Mutations in a nanobody designed against ribosomal protein uL29

The target is large ribosomal subunit protein uL29 from Acidobacteriota.

Target sequence: MKKREEVDKLREMSDEEMREETGRLKESLFRLNFKLALGETDAVKTIRREKKTLARIQTMLNERRREQST

Starting nanobody, numbered sequentially along the chain: EVQLLESGGGEVQPGGSLRLSCAASGFTFSTSIMSWYRQAPGKQREWVSTITASGSTRYAESVKGRFTISRDNAKNTLYLQMSSLRAEDTAVYYCAKAESLLQILLGGPPDYWGQGTLVTVKP

Here is the predicted structure of the unmutated complex.
Amino acid sequence: MKKREEVDKLREMSDEEMREETGRLKESLFRLNFKLALGETDAVKTIRREKKTLARIQTMLNERRREQST
Amino acid sequence: EVQLLESGGGEVQPGGSLRLSCAASGFTFSTSIMSWYRQAPGKQREWVSTITASGSTRYAESVKGRFTISRDNAKNTLYLQMSSLRAEDTAVYYCAKAESLLQILLGGPPDYWGQGTLVTVKP
Repeated sequence: MKKREEVDKLREMSDEEMREETGRLKESLFRLNFKLALGETDAVKTIRREKKTLARIQTMLNERRREQST
Repeated sequence: EVQLLESGGGEVQPGGSLRLSCAASGFTFSTSIMSWYRQAPGKQREWVSTITASGSTRYAESVKGRFTISRDNAKNTLYLQMSSLRAEDTAVYYCAKAESLLQILLGGPPDYWGQGTLVTVKP
């Protein structure tokens, strides 16, 4: 797993790009959870990965907001 | 049904310019992330450029300063303006649609792409 590579690429993204990705991830998670409820269990790995990515984005956006307020 | 139709390829001399177009249909173009890829003879397909729904642009290092990606949401058309062309730019160029900038940056494949248009830079 290349956690470091994802963090590096996220760091290169602007706030607007991160917000756009956040919207996409939320839509994807909604659809995947619906598929899982219908018994498509191969969605579980993707759901876990996308939740982690969404959390990383939110953490980075919060850090940038604090830096801009200083 | 997603359709992507590239055009504008052809032969050009080194240092020349060419503008590629991609007509898109079957999806909401204005909210999509659009990319160009290319595949030279005997090589793997490689990412060239991406434009996001919000208009953010990114380029492969090998084309920065020479290529410009743009979009016209009213015409559902993606463009690639190529300048200062070199022999190594010879390739089939593909228009592509993806949902995620992050996945493109991580090297993931696009969701859809077209049939391609050939660009040949002759010495």

All structures and binding outcomes here are computed predictions, not measurements.

The first mutant combines E99I and L102I, and the predicted binding call is a loss. The binder's Leu102 rests against target Glu6, Leu10, Met13 and Glu21, whereas Ile102 packs only against Leu10 and makes a backbone hydrogen bond to Glu21. Position 99 just grazes target Arg24 with either side chain. The reduced packing may explain the loss, and the starting design remains the baseline.

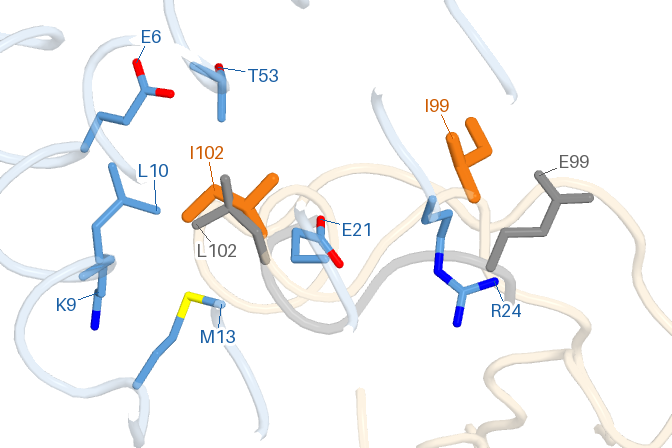
L102I and E99I near target Leu10, Glu21 and Arg24, with old side chains gray, new ones orange and target residues blue. Only one of the repeated predictions is pictured each time, with dashes for its possible hydrogen bonds; some don't hold up in repeat predictions, and the text doesn't count them.

In the complex, S56Y with L106N is predicted to be a strongly affinity-reducing change. In the baseline, binder Ser56 hydrogen-bonds to target Glu17, and binder Leu106 lies against target Glu5 and Lys9. The mutant cannot be placed reliably on the target, so its contacts offer no explanation.

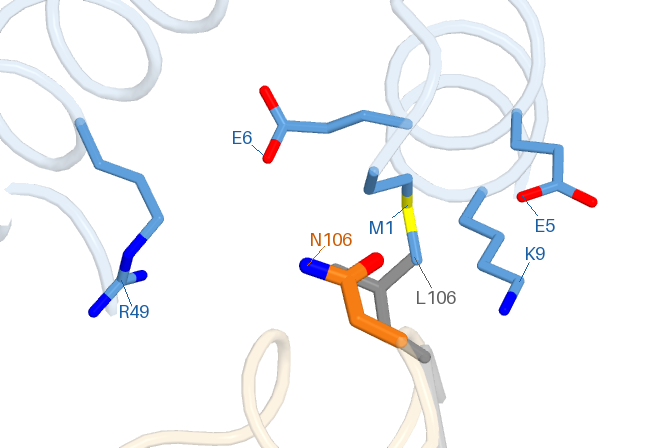
L106N with target Glu5, Glu6 and Lys9.

The S100L mutant gains predicted affinity. Ser100, in the binder's CDR3, hydrogen-bonds to target Glu21, while leucine packs against Glu21, Arg24 and Leu25. Glu21 finds new partners in the backbone of binder Leu101 and Leu102, and binder Glu99 forms a salt bridge with target Arg31. Leucine probably helps by covering nonpolar helix surface while the glutamate stays hydrogen-bonded. S100L joins the baseline.

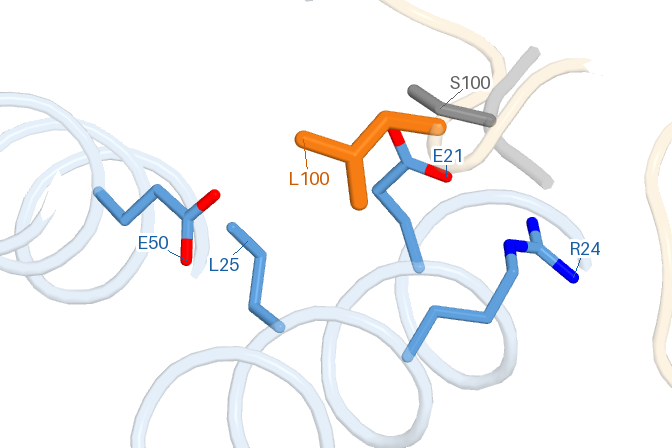
S100L with target Glu21, Arg24, Leu25 and Glu50.

For L106F, the computed call is a loss. The ring keeps leucine's contact with target Lys9 but trades Glu5 for Met1 and Glu6. Meanwhile, binder Leu102 comes off target Glu6, and binder Leu105 off target Lys9, suggesting that in this baseline the ring fits at its neighbours' expense.

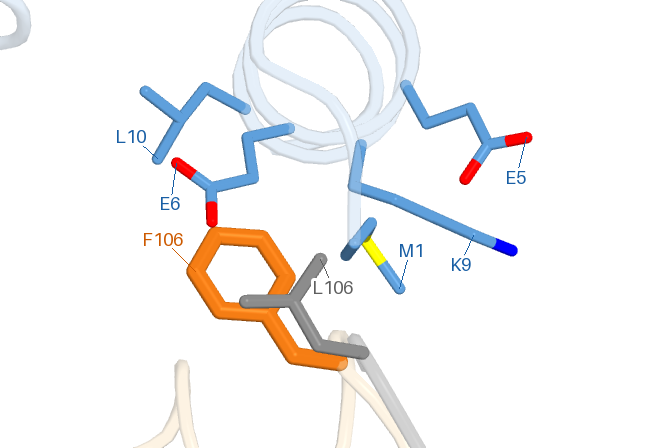
L106F with target Met1, Glu5, Glu6 and Lys9.

Together, S54H and L106Y are modelled as an affinity-reducing change. Like the serine it replaces, His54 touches target Glu16 and hydrogen-bonds to Glu20, but a backbone bond to Glu20 gives way to packing. Binder Tyr106 shifts from target Glu5 to Met1 and Glu6, keeps Lys9 and hydrogen-bonds to Glu6. The added contacts apparently do not repay those given up.

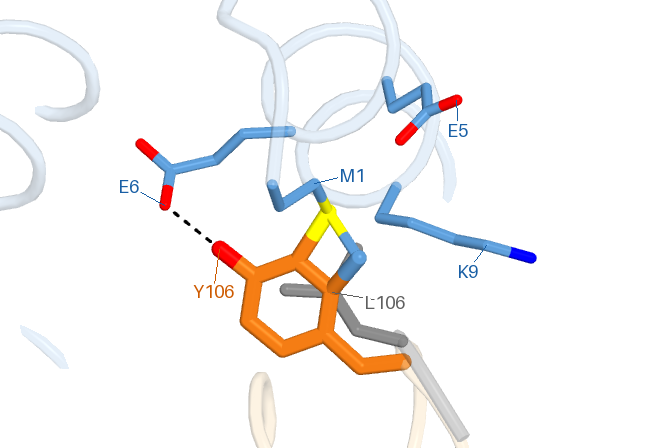
L106Y with target Met1, Glu5, Glu6 and Lys9.

The mutant carrying I33Y and S54H is predicted to lose a great deal of affinity. Baseline Ile33, in CDR1, leans on target Arg24, and Ser54, in CDR2, sits against target Glu16 and Glu20. Two larger rings might crowd this helix, but there is no dependable pose to confirm it.

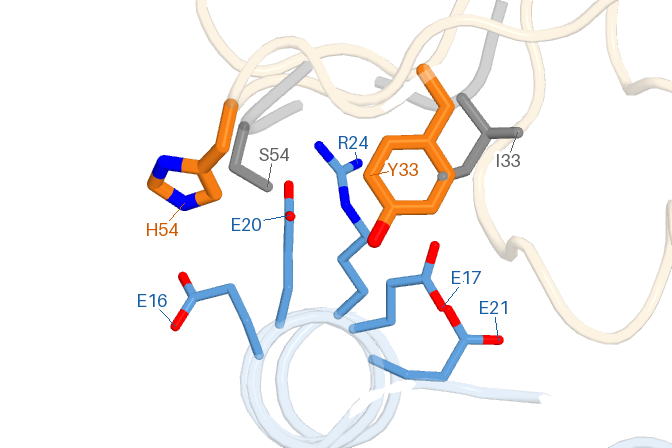
S54H and I33Y with target Glu16, Glu20 and Arg24.

The predicted call for L101R with L106K is a large loss. Binder Leu101 normally covers target Met13 and Glu17, and binder Leu106 covers target Glu5 and Lys9. No convincing complex emerges for the mutant. Positive charges might seem suited to so many glutamates, but these positions probably depend on nonpolar contact with the carbon portions of the target's side chains.

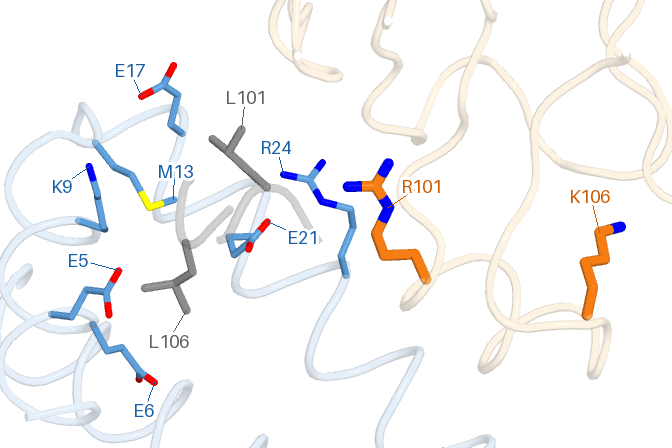
L101R and L106K laid onto the baseline pose, with target Glu5, Lys9, Met13 and Glu17.

Pairing L100W with L102G is a strongly affinity-reducing change in the prediction. The binder's Leu100 fits against target Glu21, Arg24 and Leu25, and its Leu102 against target Glu6 and Leu10. The mutant's placement is uncertain. Tryptophan may be too large, while glycine removes a packing side chain and may loosen the loop.

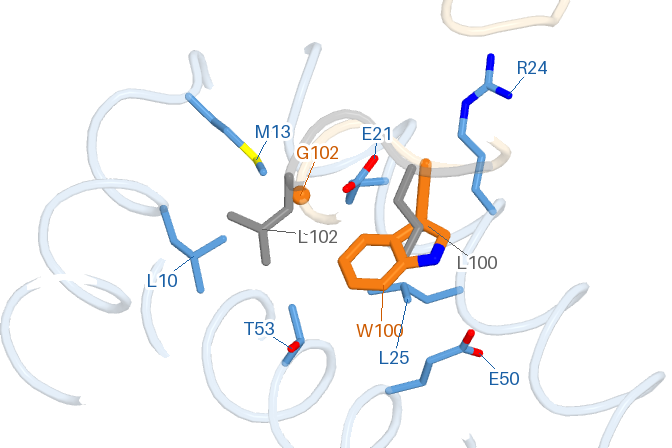
L100W and L102G with target Leu10, Glu21, Arg24 and Leu25.

With L102R and L106Y, the binder loses predicted affinity heavily. Arg102 gives up leucine's contact with target Leu10, forms a salt bridge with Glu6 and hydrogen-bonds to Thr53, but also comes close to the like-charged Arg49. Binder Tyr106 again leaves target Glu5 for Met1 and Glu6. Repulsion and lost nonpolar packing plausibly outweigh the new polar bonds.

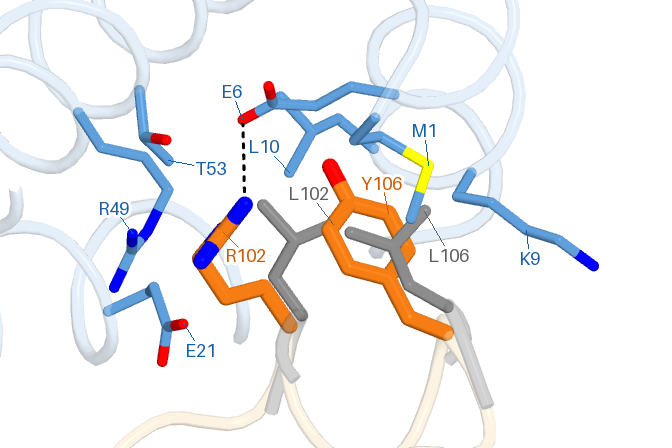
L102R and L106Y with target Glu6, Leu10, Arg49 and Thr53.

For I33G with S54K, the computed call is a large loss. Glycine removes the side chain that rests on target Arg24, and lysine replaces a serine hydrogen-bonded to target Glu20. The mutant has no trustworthy pose, so it is unclear whether the lysine reaches the nearby glutamates.

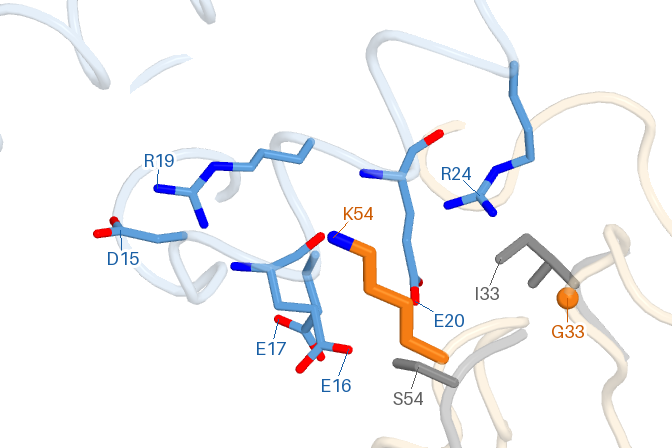
S54K and I33G laid onto the baseline pose, with target Glu16, Glu20 and Arg24.

In the modelled complex, L106W is an affinity-reducing change. Tryptophan touches target Met1, Glu6 and Lys9, where leucine touches Glu5 and Lys9. Phenylalanine and tyrosine make the same exchange on this baseline, which suggests that a ring lying toward Met1 serves less well than leucine.

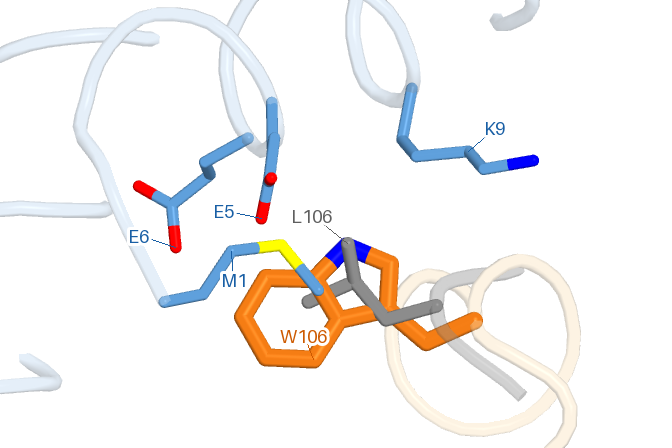
L106W with target Met1, Glu5, Glu6 and Lys9.

The I33T and L105D mutant is expected to lose much of its affinity. Threonine offers target Arg24 less nonpolar surface than isoleucine, and aspartate puts a charge where binder Leu105 covers target Lys9 and Met13. Burying that charge could be costly, though no reliable structure shows it.

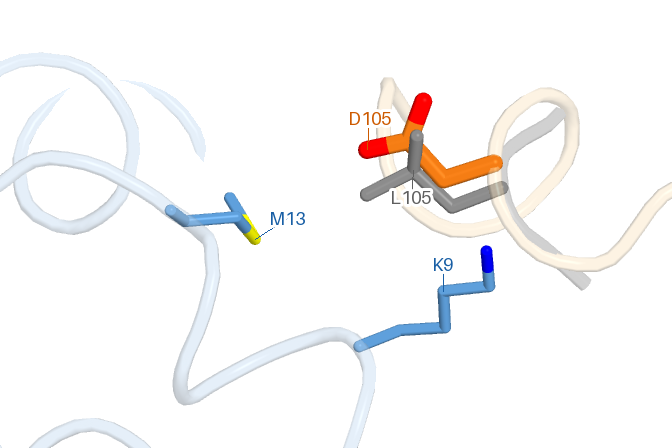
L105D with target Lys9 and Met13.

The predicted call for L102I with G108D is a gain. Ile102 keeps leucine's contacts with target Glu6, Leu10 and Glu21 and adds Lys9. Binder Leu100 now reaches target Glu50, and binder Leu106 reaches target Glu6. Position 108 makes no consistent contact before or after. Broader CDR3 packing may be the reason, but L102I was also in the first, losing mutant, and neither mutation is tested alone. Both enter the baseline.

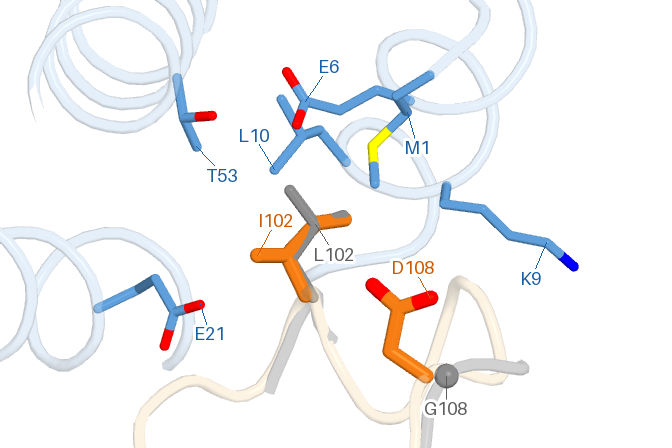
L102I and G108D with target Glu6, Lys9, Leu10 and Glu21.

Combining R58L and I102H is computed to be a strongly affinity-reducing change. Binder Arg58 forms a salt bridge with target Glu17, which leucine hardly reaches. Binder His102 leaves target Glu6, Lys9 and Leu10 for Thr53 and another hydrogen bond to Glu21. Binder Ser56 also loses its bond to Glu17. A new salt bridge from binder Asp108 to target Arg49 seems unable to offset the damage in both loops.

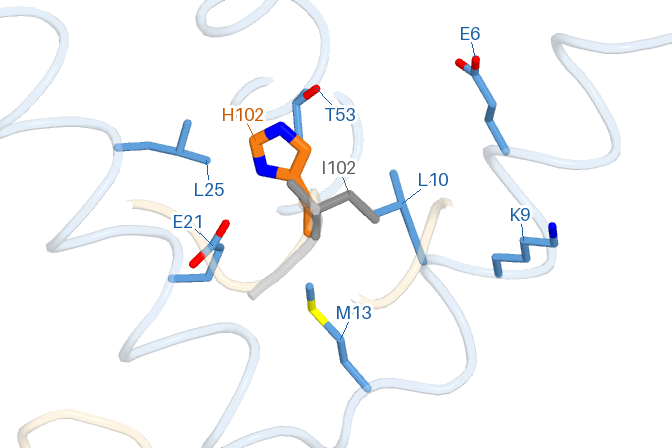
I102H with target Glu6, Lys9, Leu10, Glu21 and Thr53.

The mutant with I33E and S56Y loses predicted affinity by a wide margin. Glu33 keeps isoleucine's contact with target Arg24 and adds a salt bridge to it, but sits near Glu20 and Glu21, which probably repel it. Binder Tyr56 lies across target Glu16 and Glu17 without serine's hydrogen bond to Glu17.

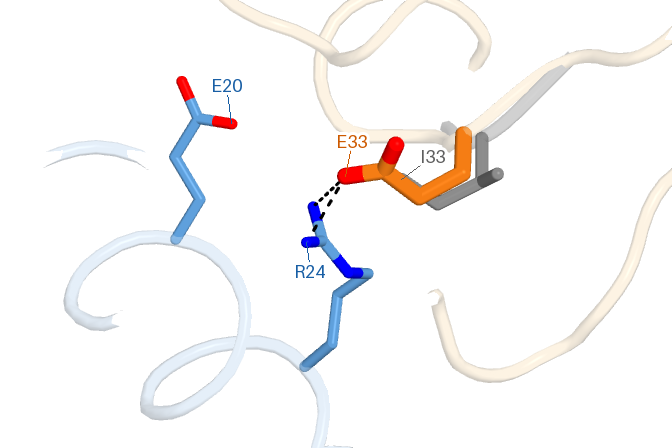
I33E with target Glu20 and Arg24.

For R58H with L101I, the modelled call is a large loss. His58 makes a hydrogen bond to target Glu17 in place of arginine's salt bridge, and binder Ser56 loses its own bond to that residue. Binder Ile101 keeps leucine's contacts and adds packing against target Glu21. The weaker polar hold on Glu17 is a plausible cause, although L101I may contribute.

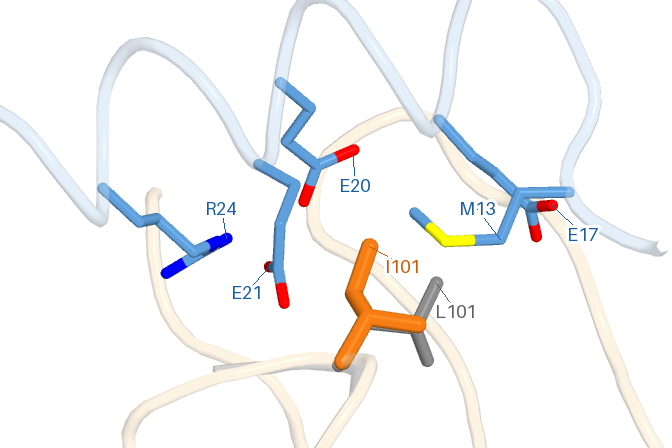
L101I with target Met13, Glu17 and Glu21.

L100F together with L101P is predicted to be a sharply affinity-reducing change. Baseline Leu100 nestles among target Glu21, Arg24, Leu25 and Glu50, and the backbone of binder Leu101 hydrogen-bonds to Glu21. Proline lacks the amide hydrogen for that bond, and phenylalanine may not fit, but the mutant's pose is too uncertain to check either idea.

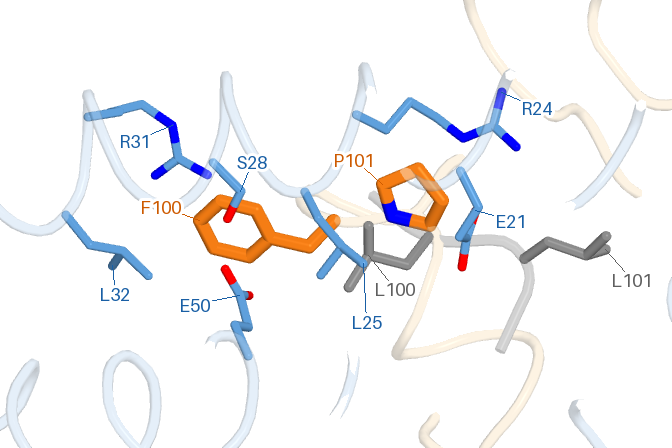
L100F and L101P laid onto the baseline pose, with target Glu21, Arg24, Leu25 and Glu50.

The S54I and L106F mutant gains predicted affinity. Ile54 exchanges serine's hydrogen bonds for packing along target Glu16, Glu17 and Glu20. Binder Phe106 keeps target Glu6 and Lys9, leaves Glu5 and reaches Leu10 and Thr53, with no contact to Met1. Binder Ile102 shifts its packing to target Glu21 and Thr53, and binder Asp108 forms a salt bridge with target Arg49. Since L106F alone was a loss on an earlier baseline, the ring's placement may depend on its neighbours, though its effect cannot be separated from that of S54I. Both mutations are kept.

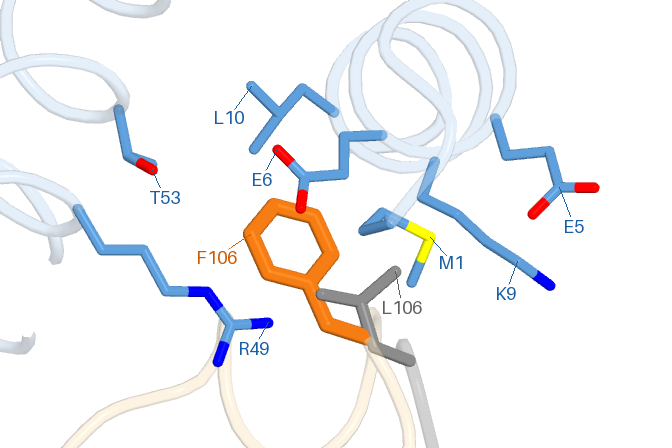
L106F with target Glu6, Lys9, Leu10 and Thr53.

The best design overall carries S54I, S100L, L102I, L106F and G108D. It is predicted to bind far better than the starting nanobody, and its interface is modelled with confidence.

Final sequence: EVQLLESGGGEVQPGGSLRLSCAASGFTFSTSIMSWYRQAPGKQREWVSTITAIGSTRYAESVKGRFTISRDNAKNTLYLQMSSLRAEDTAVYYCAKAELLIQILFGDPPDYWGQGTLVTVKP

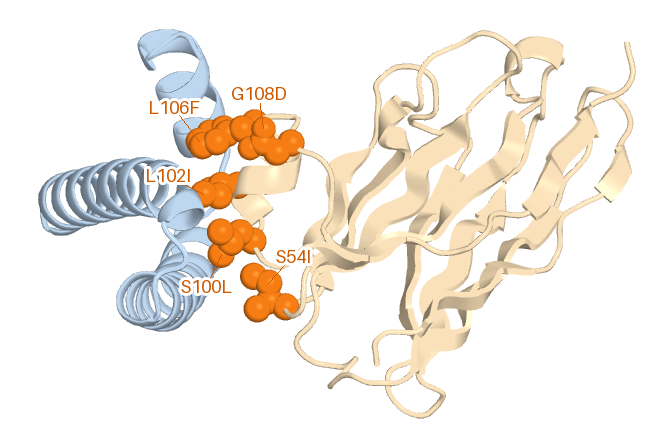
The whole final complex, with the target pale blue, the binder pale orange and side chains that differ from the start as orange spheres.

Against this target, the predictions favor a nonpolar CDR3 face laid across the helices. The clearest evidence is for leucine at binder position 100, against target Glu21, Arg24, Leu25 and Glu50. Binder Leu101 and Ile102 add aliphatic packing while their backbone hydrogen-bonds to target Glu21, and binder Leu105 covers target Lys9 and Met13. Position 106 suits leucine, or phenylalanine in a setting where it reaches target Leu10 and Thr53. Outside CDR3, the best design uses isoleucine at 33, on target Arg24, and at 54, along target Glu16, Glu17 and Glu20.

Around that packing, the predictions favor keeping binder Ser56 and Arg58 bonded to target Glu17, with salt bridges from binder Glu99 and Asp108 to target Arg31 and Arg49, respectively. They disfavor rings at 106 that lie toward target Met1. On the evidence of paired mutations only, they also disfavor charged or polar replacements in the nonpolar CDR3 face, aromatic side chains at 33, 56 or 100, proline at 101, glycine at 102, and salt bridges that bring a side chain close to a like charge.